The target is the Asp23/Gls24 family envelope stress response protein from Nonomuraea jabiensis.

Target sequence: MAGLSGGLFGTVATYLPGRRLTGVSVNDRAVEIAIVATMERPLTETADEVRRAVTDLAGERRVNVRIDDIVEGP

Starting antibody Fv, with VH and VL each numbered sequentially: VH: EVQLEESGPELVRPGTSVKISCKASGYTFTSRAIGWVKQRPGHGFEWIGDIGPSSGSTTNNEKFRGKAILTADTSSSTAYMQLSSLTSEDSAVYFCARFDPLTNGYDYWGQGTSVTVSS VL: DIVLTQAAFSNPVTLGASASISCRSSKSVLRNIVETFLYWYLQKPGQSPQLLIYQASFLQSGAPDRFSGSGSGTDFTLRISRVEAEDVGVYYCAQNLEEPYTFGGGTKLEIK

The two are predicted to dock like this:
């Protein structure tokens, strides 16, 4: 059972299998999730999927997504 | 089903205070922030602020600093807004609304509390 | 403050036709190239607002798929295909990129 107090980056990573997580930042108002994306899908859909996947972790916070890099997919 | 039930209409005199309640049900109260919004004819909607029920942390519109104080009671699943030093400019309908981290928008709204300040 | 500008009335439409409602932001509400902090709410007569579109273009769960949102940066459009009588009300755009969060003045949908 993963919790927020038990290594925040690792906990978030368990909610995002198959994605390249590059950073997590948390304060009282927001969780910001940074990832590396591919051009296979619209980036806005990728962001919406990330927010959806981590909604339960966020609690009363908003979820923001940052794209740190874009790579050619396989 | 998610519901936000606000307290009933208030008719109050200038210079007094009023405290509006917003009771949440159908979800875990501490899992979402609660925002407060003022609606007056001719002025549209004005955002007052948000409160995180678990942390007690607030985000406030500077325009309402000193006017509105946001609190929450997790034991009763109820958010509160106290308006102080009431004037006729405070006559409005006040909504509470649930913040949704998925959308980053307000997905459920209370029915609104009418406050009328009359001398 | 970010100002959101809407016309007070839409062009009147017949039932079954399409309607469009515009919102202009005084500043870009796009963040991180992928998040647009622009929302559409409907307030039907005598009711509380309801969220229709989030992040400029995504349909809220439970909203009719006749509604769609588009635009980027500062110019946004809510489109209603096949307008129904129950769509009557005031449509508000809103932003929460920057505090204070702000709403447009609202556009009343008129059916002729």
């Amino acid at each position: 059972m993963a919790g927020l107090s038990g290594g925040l980056f690792g906990t978030v990573a368990t909610y995002l299998p198959g994605r390249r997580l590059t950073g997590v930042s948390v304060n009282d108002r927001a969780v910001e999730i940074a990832i590396v994306a591919t051009m296979e899908r619209p980036l806005t859909e990728t962001a919406d999927e990330v927010r959806r996947a981590v909604t339960d972790l966020a609690g009363e916070r908003r979820v923001n997504v940052r794209i740190d890099d874009i790579v050619e997919g396989p | 089903e998610v519901q936000l039930e606000e307290s009933g209409p208030e008719l109050v005199r200038p210079g007094t205070s009023v405290k509006i309640s917003c009771k949440a049900s159908g979800y875990t109260f501490t899992s979402r922030a609660i925002g407060w919004v003022k609606q007056r004819p001719g002025h549209g909607f004005e955002w007052i602020g948000d409160i995180g029920p678990s942390s007690g942390s607030t985000t406030n519109n500077e325009k309402f600093r000193g006017k509105a104080i946001l609190t929450a009671d997790t034991s009763s699943s109820t958010a509160y807004m106290q308006l102080s030093s009431l004037t006729s400019e405070d006559s409005a309908v006040y909504f509470c609304a649930r913040f949704d981290p998925l959308t980053n928008g307000y997905d459920y709204w209370g029915q609104g509390t009418s406050v009328t300040v009359s001398s | 403050d970010i100002v959101l500008t809407q016309a007070a009335f839409s062009n009147p439409v017949t039932l079954g036709a399409s309607a469009s409602i515009s919102c202009r932001s005084s500043k870009s509400v796009l963040r991180n190239i992928v998040e647009t902090f622009l929302y559409w709410y409907l307030q039907k007569p005598g009711q509380s607002p309801q969220l229709l579109i989030y992040q400029a273009s995504f349909l809220q769960s439970g909203a009719p798929d006749r509604f769609s949102g588009s635009g980027s940066g500062t110019d946004f459009t809510l489109r209603i295909s096949r307008v129904e009588a129950e769509d009557v009300g005031v449509y508000y755009c809103a932003q929460n990129l920057e505090e204070p969060y702000t709403f447009g003045g609202g556009t009343k949908l008129e059916i002729k």

All structures and changes in binding described here were predicted by computation, and none was measured.

## VL I33F

The VL I33F variant ranked about the same as the starting design, which remained the incumbent. Ile33 in CDR-L1 only grazed target Leu43, and phenylalanine found no lasting contact, suggesting little use for extra bulk here.

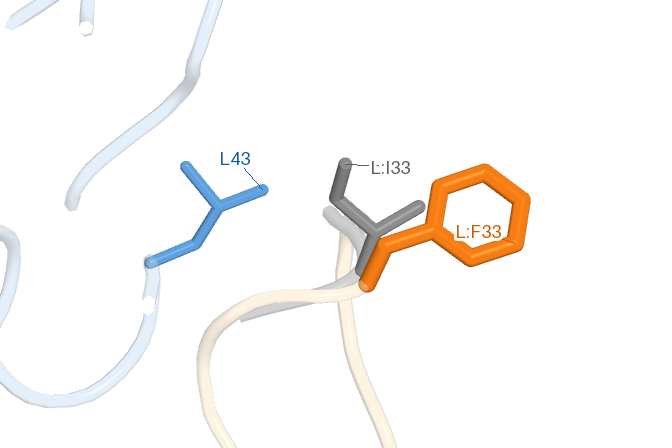
VL I33F beside target Leu43, with the old side chain in gray, the new one in orange and target residues in blue. Each close-up shows one of several predicted models, with close polar atoms joined by dashes; only those that persist from model to model count as bonds in the text.

## VH N104E

Predicted binding was far weaker with VH N104E, and the swap was dropped. Like Asn104, the CDR-H3 glutamate hydrogen-bonded to the backbone of target Val63, and it also packed against target Arg51 and formed a salt bridge with Arg62. However, VL Arg31 lost its salt bridge to target Glu32 and approached the like-charged Arg62, while VL Gln55 lost contact with Arg51. This disruption may have outweighed the new ion pair.

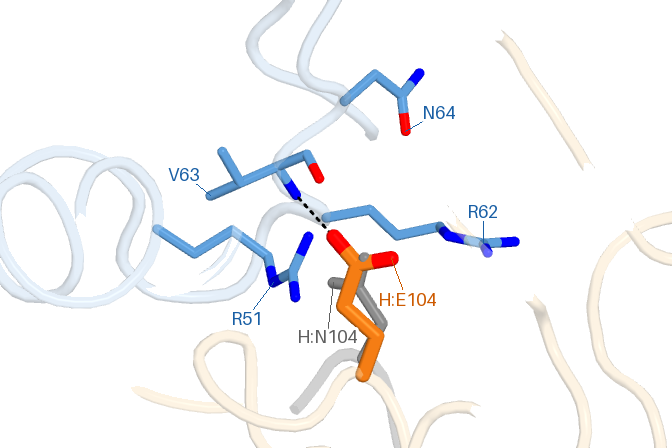
VH N104E with target Arg51, Arg62, Val63 and Asn64.

## VL V29L/F58R

VL V29L/F58R left predicted affinity essentially unchanged and was not kept. Neither residue at CDR-L1 position 29 engaged the target steadily. In CDR-L2, Arg58 replaced the phenylalanine's packing against target Thr44 and Asp48 with a salt bridge to Asp48, while VL Tyr54 lost its hydrogen bond to that aspartate. The gains and losses may have cancelled.

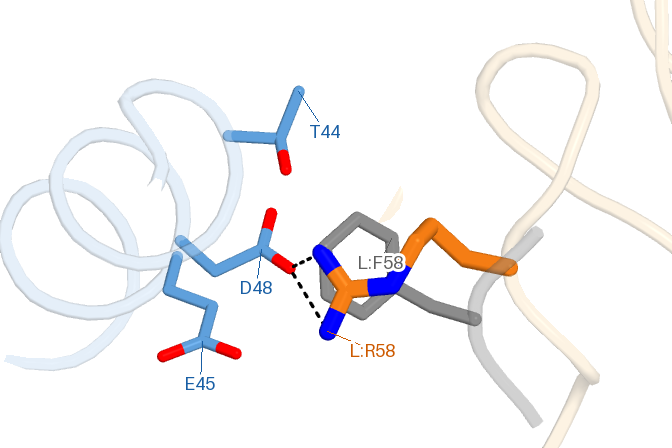
VL F58R with target Thr44, Glu45 and Asp48.

## VH L102T

VH L102T was predicted to stabilize the complex and became the incumbent. Leu102 in CDR-H3 had packed against Arg51 and Arg52 of the target helix. Threonine retained the Arg52 contact and a backbone hydrogen bond to Arg51, and added a hydrogen bond to target Thr55. The new bond or the smaller side chain could explain the gain.

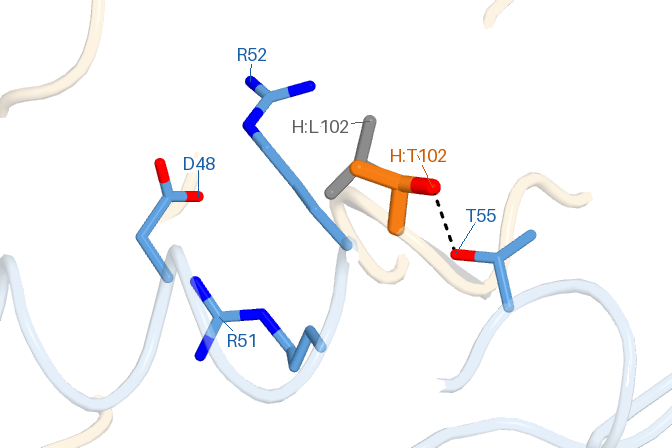
VH L102T with target Asp48, Arg51, Arg52 and Thr55.

## VH S57K

With VH S57K, predicted affinity hardly moved, so the incumbent stood. Ser57 in CDR-H2 had scarcely reached target Asp28, whereas lysine packed against it and formed a salt bridge. At the interface rim, such a pair may only repay the cost of shedding water and fixing a flexible side chain.

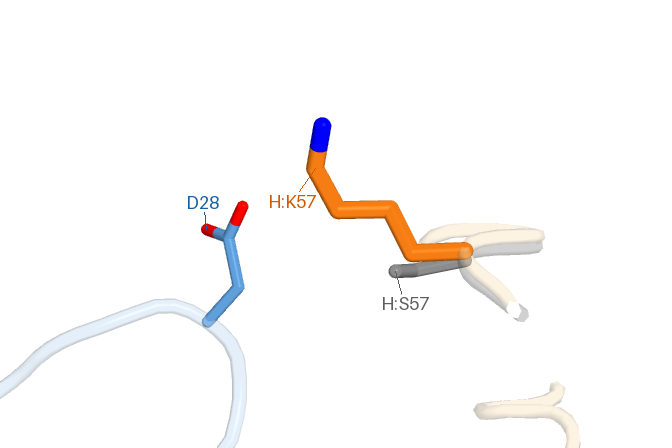
VH S57K with target Asp28.

## VL I33L

The VL I33L swap ranked level with the incumbent and was set aside. Leucine lost the marginal contact with target Leu43 and made no steady replacement, again suggesting that this side chain contributed little.

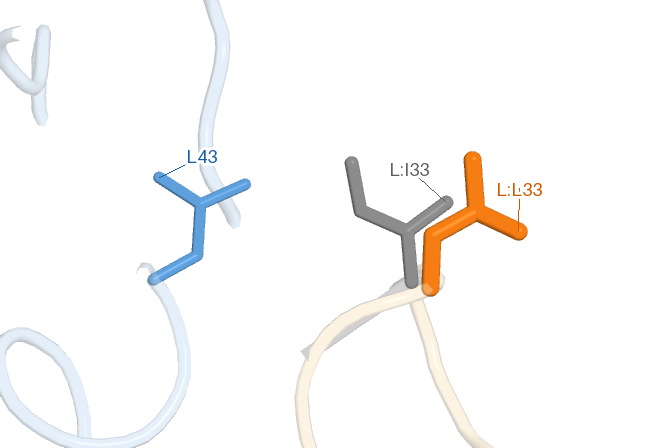
VL I33L with target Leu43.

## VH N104F/VL E99G

VH N104F/VL E99G ranked far worse and was discarded. VH Asn104 had hydrogen-bonded to the backbone of target Val63, and Glu99 in CDR-L3 had formed a salt bridge with target Arg29. Neither new side chain can make those bonds, but the complex could not be modelled with confidence, and the loss cannot be assigned to either swap.

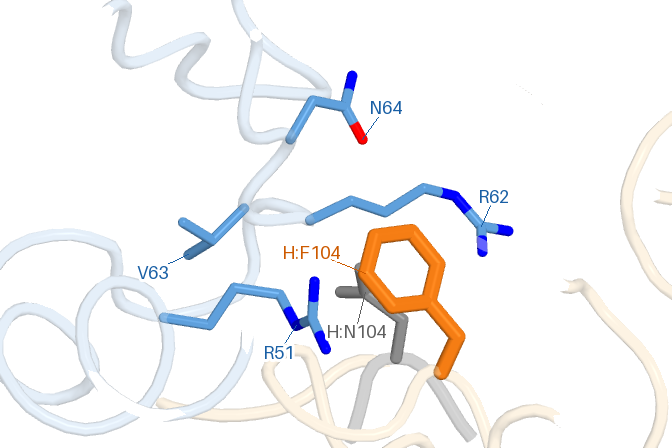
VH N104F with target Arg51, Arg62, Val63 and Asn64.

## VH D100L/VL N32Q

Predicted affinity increased with VH D100L/VL N32Q, and both swaps joined L102T in the incumbent. Asp100 in CDR-H3 had no stable target contact, and leucine only brushed target Thr55. In CDR-L1, Gln32 kept the packing against target Arg66 but lost the asparagine's hydrogen bonds to target Glu32 and the Val65 backbone.

Elsewhere, VH Arg32 gained a salt bridge to target Asp56, and the backbones of VH Ser31 and Thr102 bonded to target Glu60 and Thr55, respectively. The benefit may thus have been indirect, and neither swap can be credited alone.

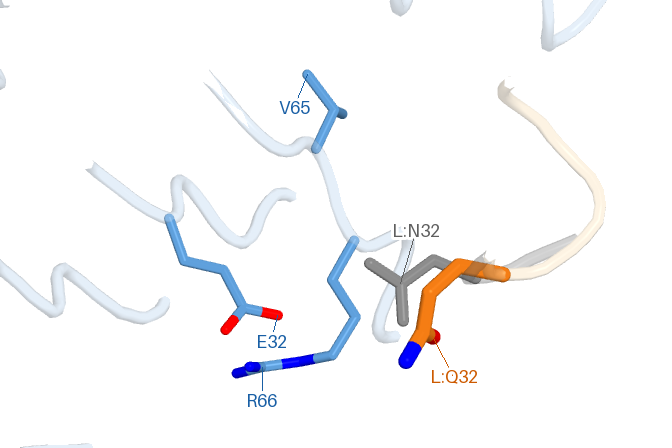
VL N32Q with target Glu32, Val65 and Arg66.

## VL E35R

VL E35R was predicted to destabilize the complex severely and was rejected. Glu35 in CDR-L1 had linked the target's helix and strand, forming a salt bridge with Arg51, packing against Asn64 and Val65, and hydrogen-bonding to the Val65 backbone. The variant yielded no reliable binding arrangement, plausibly because it set a positive charge against Arg51.

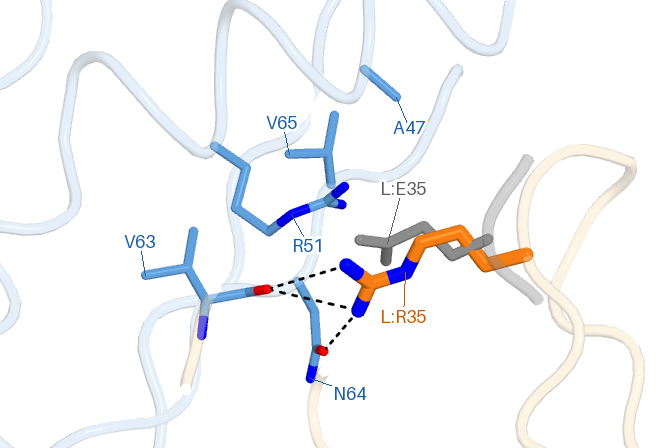
VL E35R with target Ala47, Arg51, Val63, Asn64 and Val65.

## VH R32H

The VH R32H swap was expected to reduce affinity and was not retained. Arg32 in CDR-H1 had paired with target Asp56, whereas histidine made only glancing contact with target Glu60. Shorter and mostly uncharged, it probably could not substitute in the salt bridge.

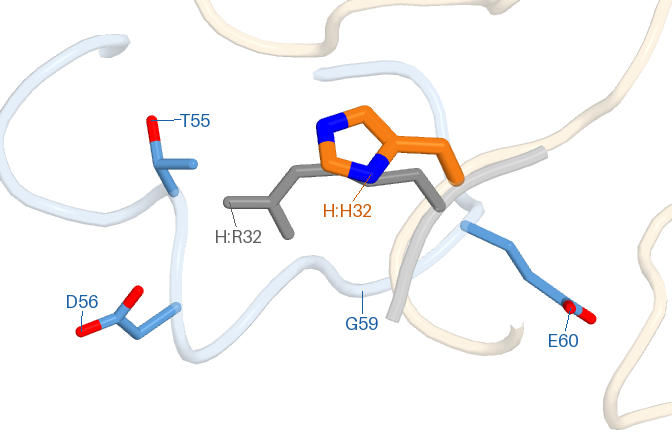
VH R32H with target Thr55, Asp56, Gly59 and Glu60.

## VH S57D/VL Q32N

For VH S57D/VL Q32N, predicted binding was weaker, leaving the incumbent in place. Restoring VL Asn32 recovered the hydrogen bond to the target Val65 backbone, but VH Asp57 put a negative charge near target Asp28. VH Ser31 and Ala33 also lost their contacts with target Glu60. Repulsion was a plausible cause, although the reversion may have contributed.

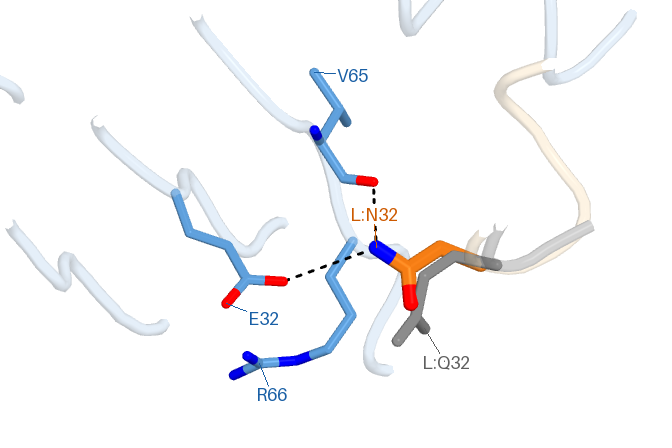
VL Q32N with target Glu32, Val65 and Arg66.

## VH T102A

VH T102A ranked better and was carried forward with VH D100L/VL N32Q. Alanine gave up the side-chain hydrogen bond to target Thr55 but packed against both Thr55 and Arg52, and its backbone still bonded to target Arg51 and Thr55. The hydroxyl was therefore dispensable. The progression from leucine through threonine to alanine suggested that a small residue lets CDR-H3 sit snugly against the helix.

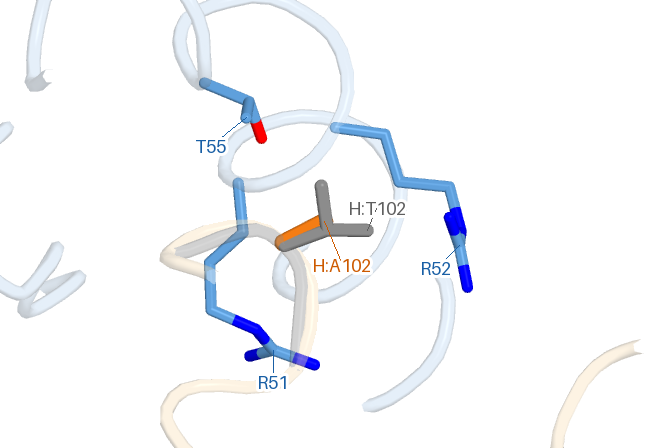
VH T102A with target Arg51, Arg52 and Thr55.

## VH A102E/VL V34I

Predicted affinity decreased with VH A102E/VL V34I, and neither swap was kept. VH Glu102 preserved the backbone bonds and formed a salt bridge with target Arg52, but no longer packed against Thr55. In CDR-L1, Ile34 kept the valine's contacts with target Leu43, Val65 and Ile67 but lost Ala47. Either larger side chain may have fitted less well.

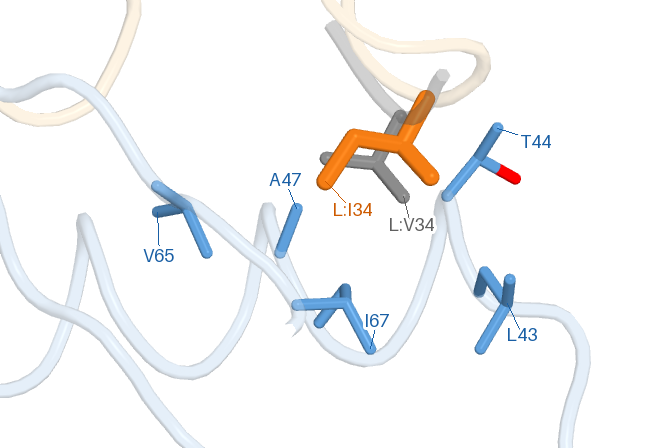
VL V34I with target Leu43, Thr44, Ala47, Val65 and Ile67.

## VL Y54N

VL Y54N ranked worse than the incumbent, which was retained. The framework tyrosine had packed against target Asp48 and hydrogen-bonded to Asp48 and Arg52. Asparagine, though also polar, made no persistent contact, probably because it was too short to reach the helix.

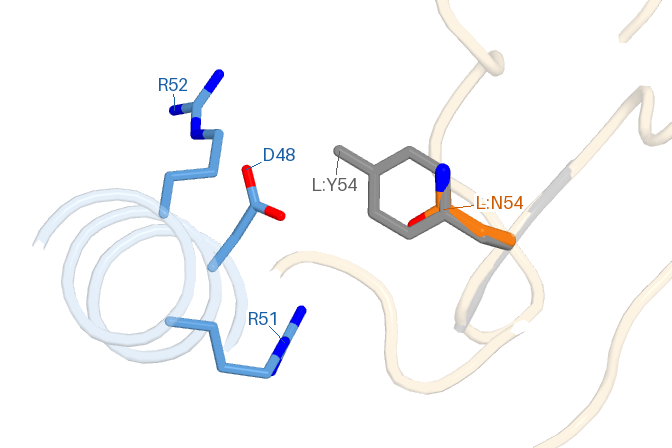
VL Y54N with target Asp48, Arg51 and Arg52.

## VL R31L

Predicted binding was about as strong with VL R31L, which was not adopted. Leucine kept the CDR-L1 arginine's packing against target Asn64 but lost its salt bridge to target Glu32. Neighbouring VL Gln32 and Ile33 gained contacts with target Ile67, which may have compensated.

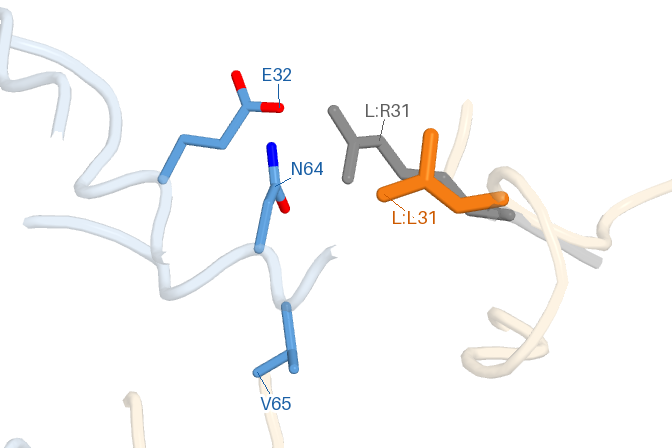
VL R31L with target Glu32, Asn64 and Val65.

## VH P101W

The VH P101W variant was expected to reduce affinity sharply and was not taken forward. Pro101 in CDR-H3 had packed against target Thr55 and Ala58. Tryptophan instead lay against target Glu60, Arg61 and Arg62, hydrogen-bonding to the Glu60 and Arg61 backbones. VH Ala102 lost its backbone bond to Thr55, and VL Glu99 lost its salt bridge to target Arg29. Replacing the compact, rigid proline probably disturbed the loop's fit.

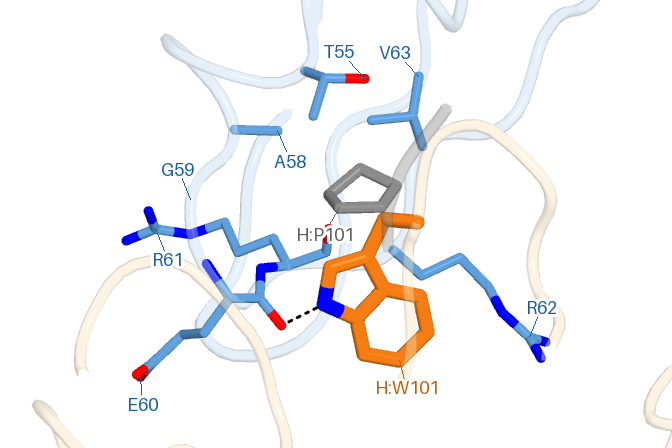
VH P101W with target Thr55, Ala58, Gly59, Glu60, Arg61, Arg62 and Val63.

## Final design

The best design carried VH D100L/L102A and VL N32Q. It ranked far better than the starting design, and its interface was modelled with confidence.

Final sequence: VH: EVQLEESGPELVRPGTSVKISCKASGYTFTSRAIGWVKQRPGHGFEWIGDIGPSSGSTTNNEKFRGKAILTADTSSSTAYMQLSSLTSEDSAVYFCARFLPATNGYDYWGQGTSVTVSS VL: DIVLTQAAFSNPVTLGASASISCRSSKSVLRQIVETFLYWYLQKPGQSPQLLIYQASFLQSGAPDRFSGSGSGTDFTLRISRVEAEDVGVYYCAQNLEEPYTFGGGTKLEIK

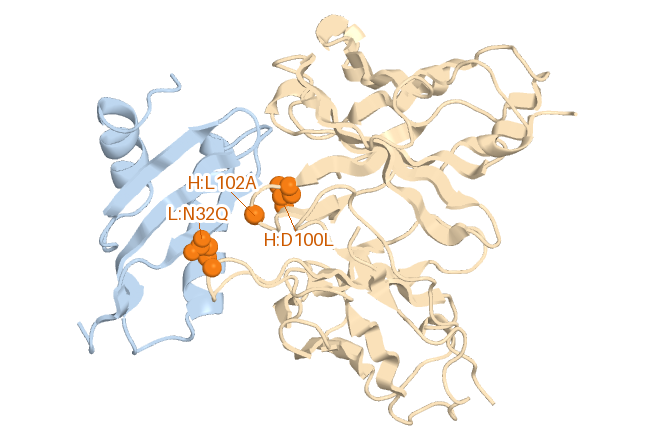
The final complex, with the target in pale blue, the binder in pale orange and side chains that differ from the start as orange spheres.

## What the target wants from a binder

Along the target helix, the predictions favored compact CDR-H3 residues: proline at VH 101 against Thr55 and Ala58, and alanine at VH 102, with its backbone bonded to Arg51 and Thr55. They also favored an acid at VL 35 for target Arg51, arginine at VH 32 for target Asp56, and the reach of VL Tyr54 for target Asp48 and Arg52.

On the target strand, the preferred design used VH Asn104 to bond to the Val63 backbone and VL Val34 to pack against Val65, Ile67 and helical Leu43. VH Leu100 and VL Gln32 were supported only as a pair. VH Ser54 and Ser55 bonded to target Glu60 and VL Glu99 paired with target Arg29, but none was tested alone.

The predictions argued against bulk at VH 101 and 102, glutamate at VH 104, arginine at VL 35 and, less certainly, an acid at VH 57. The swaps tried at VL 31 and 33 mattered little. No variant that placed a new salt bridge on the swapped residue ranked better, so close fit that preserves neighbouring contacts appeared more valuable than added charge.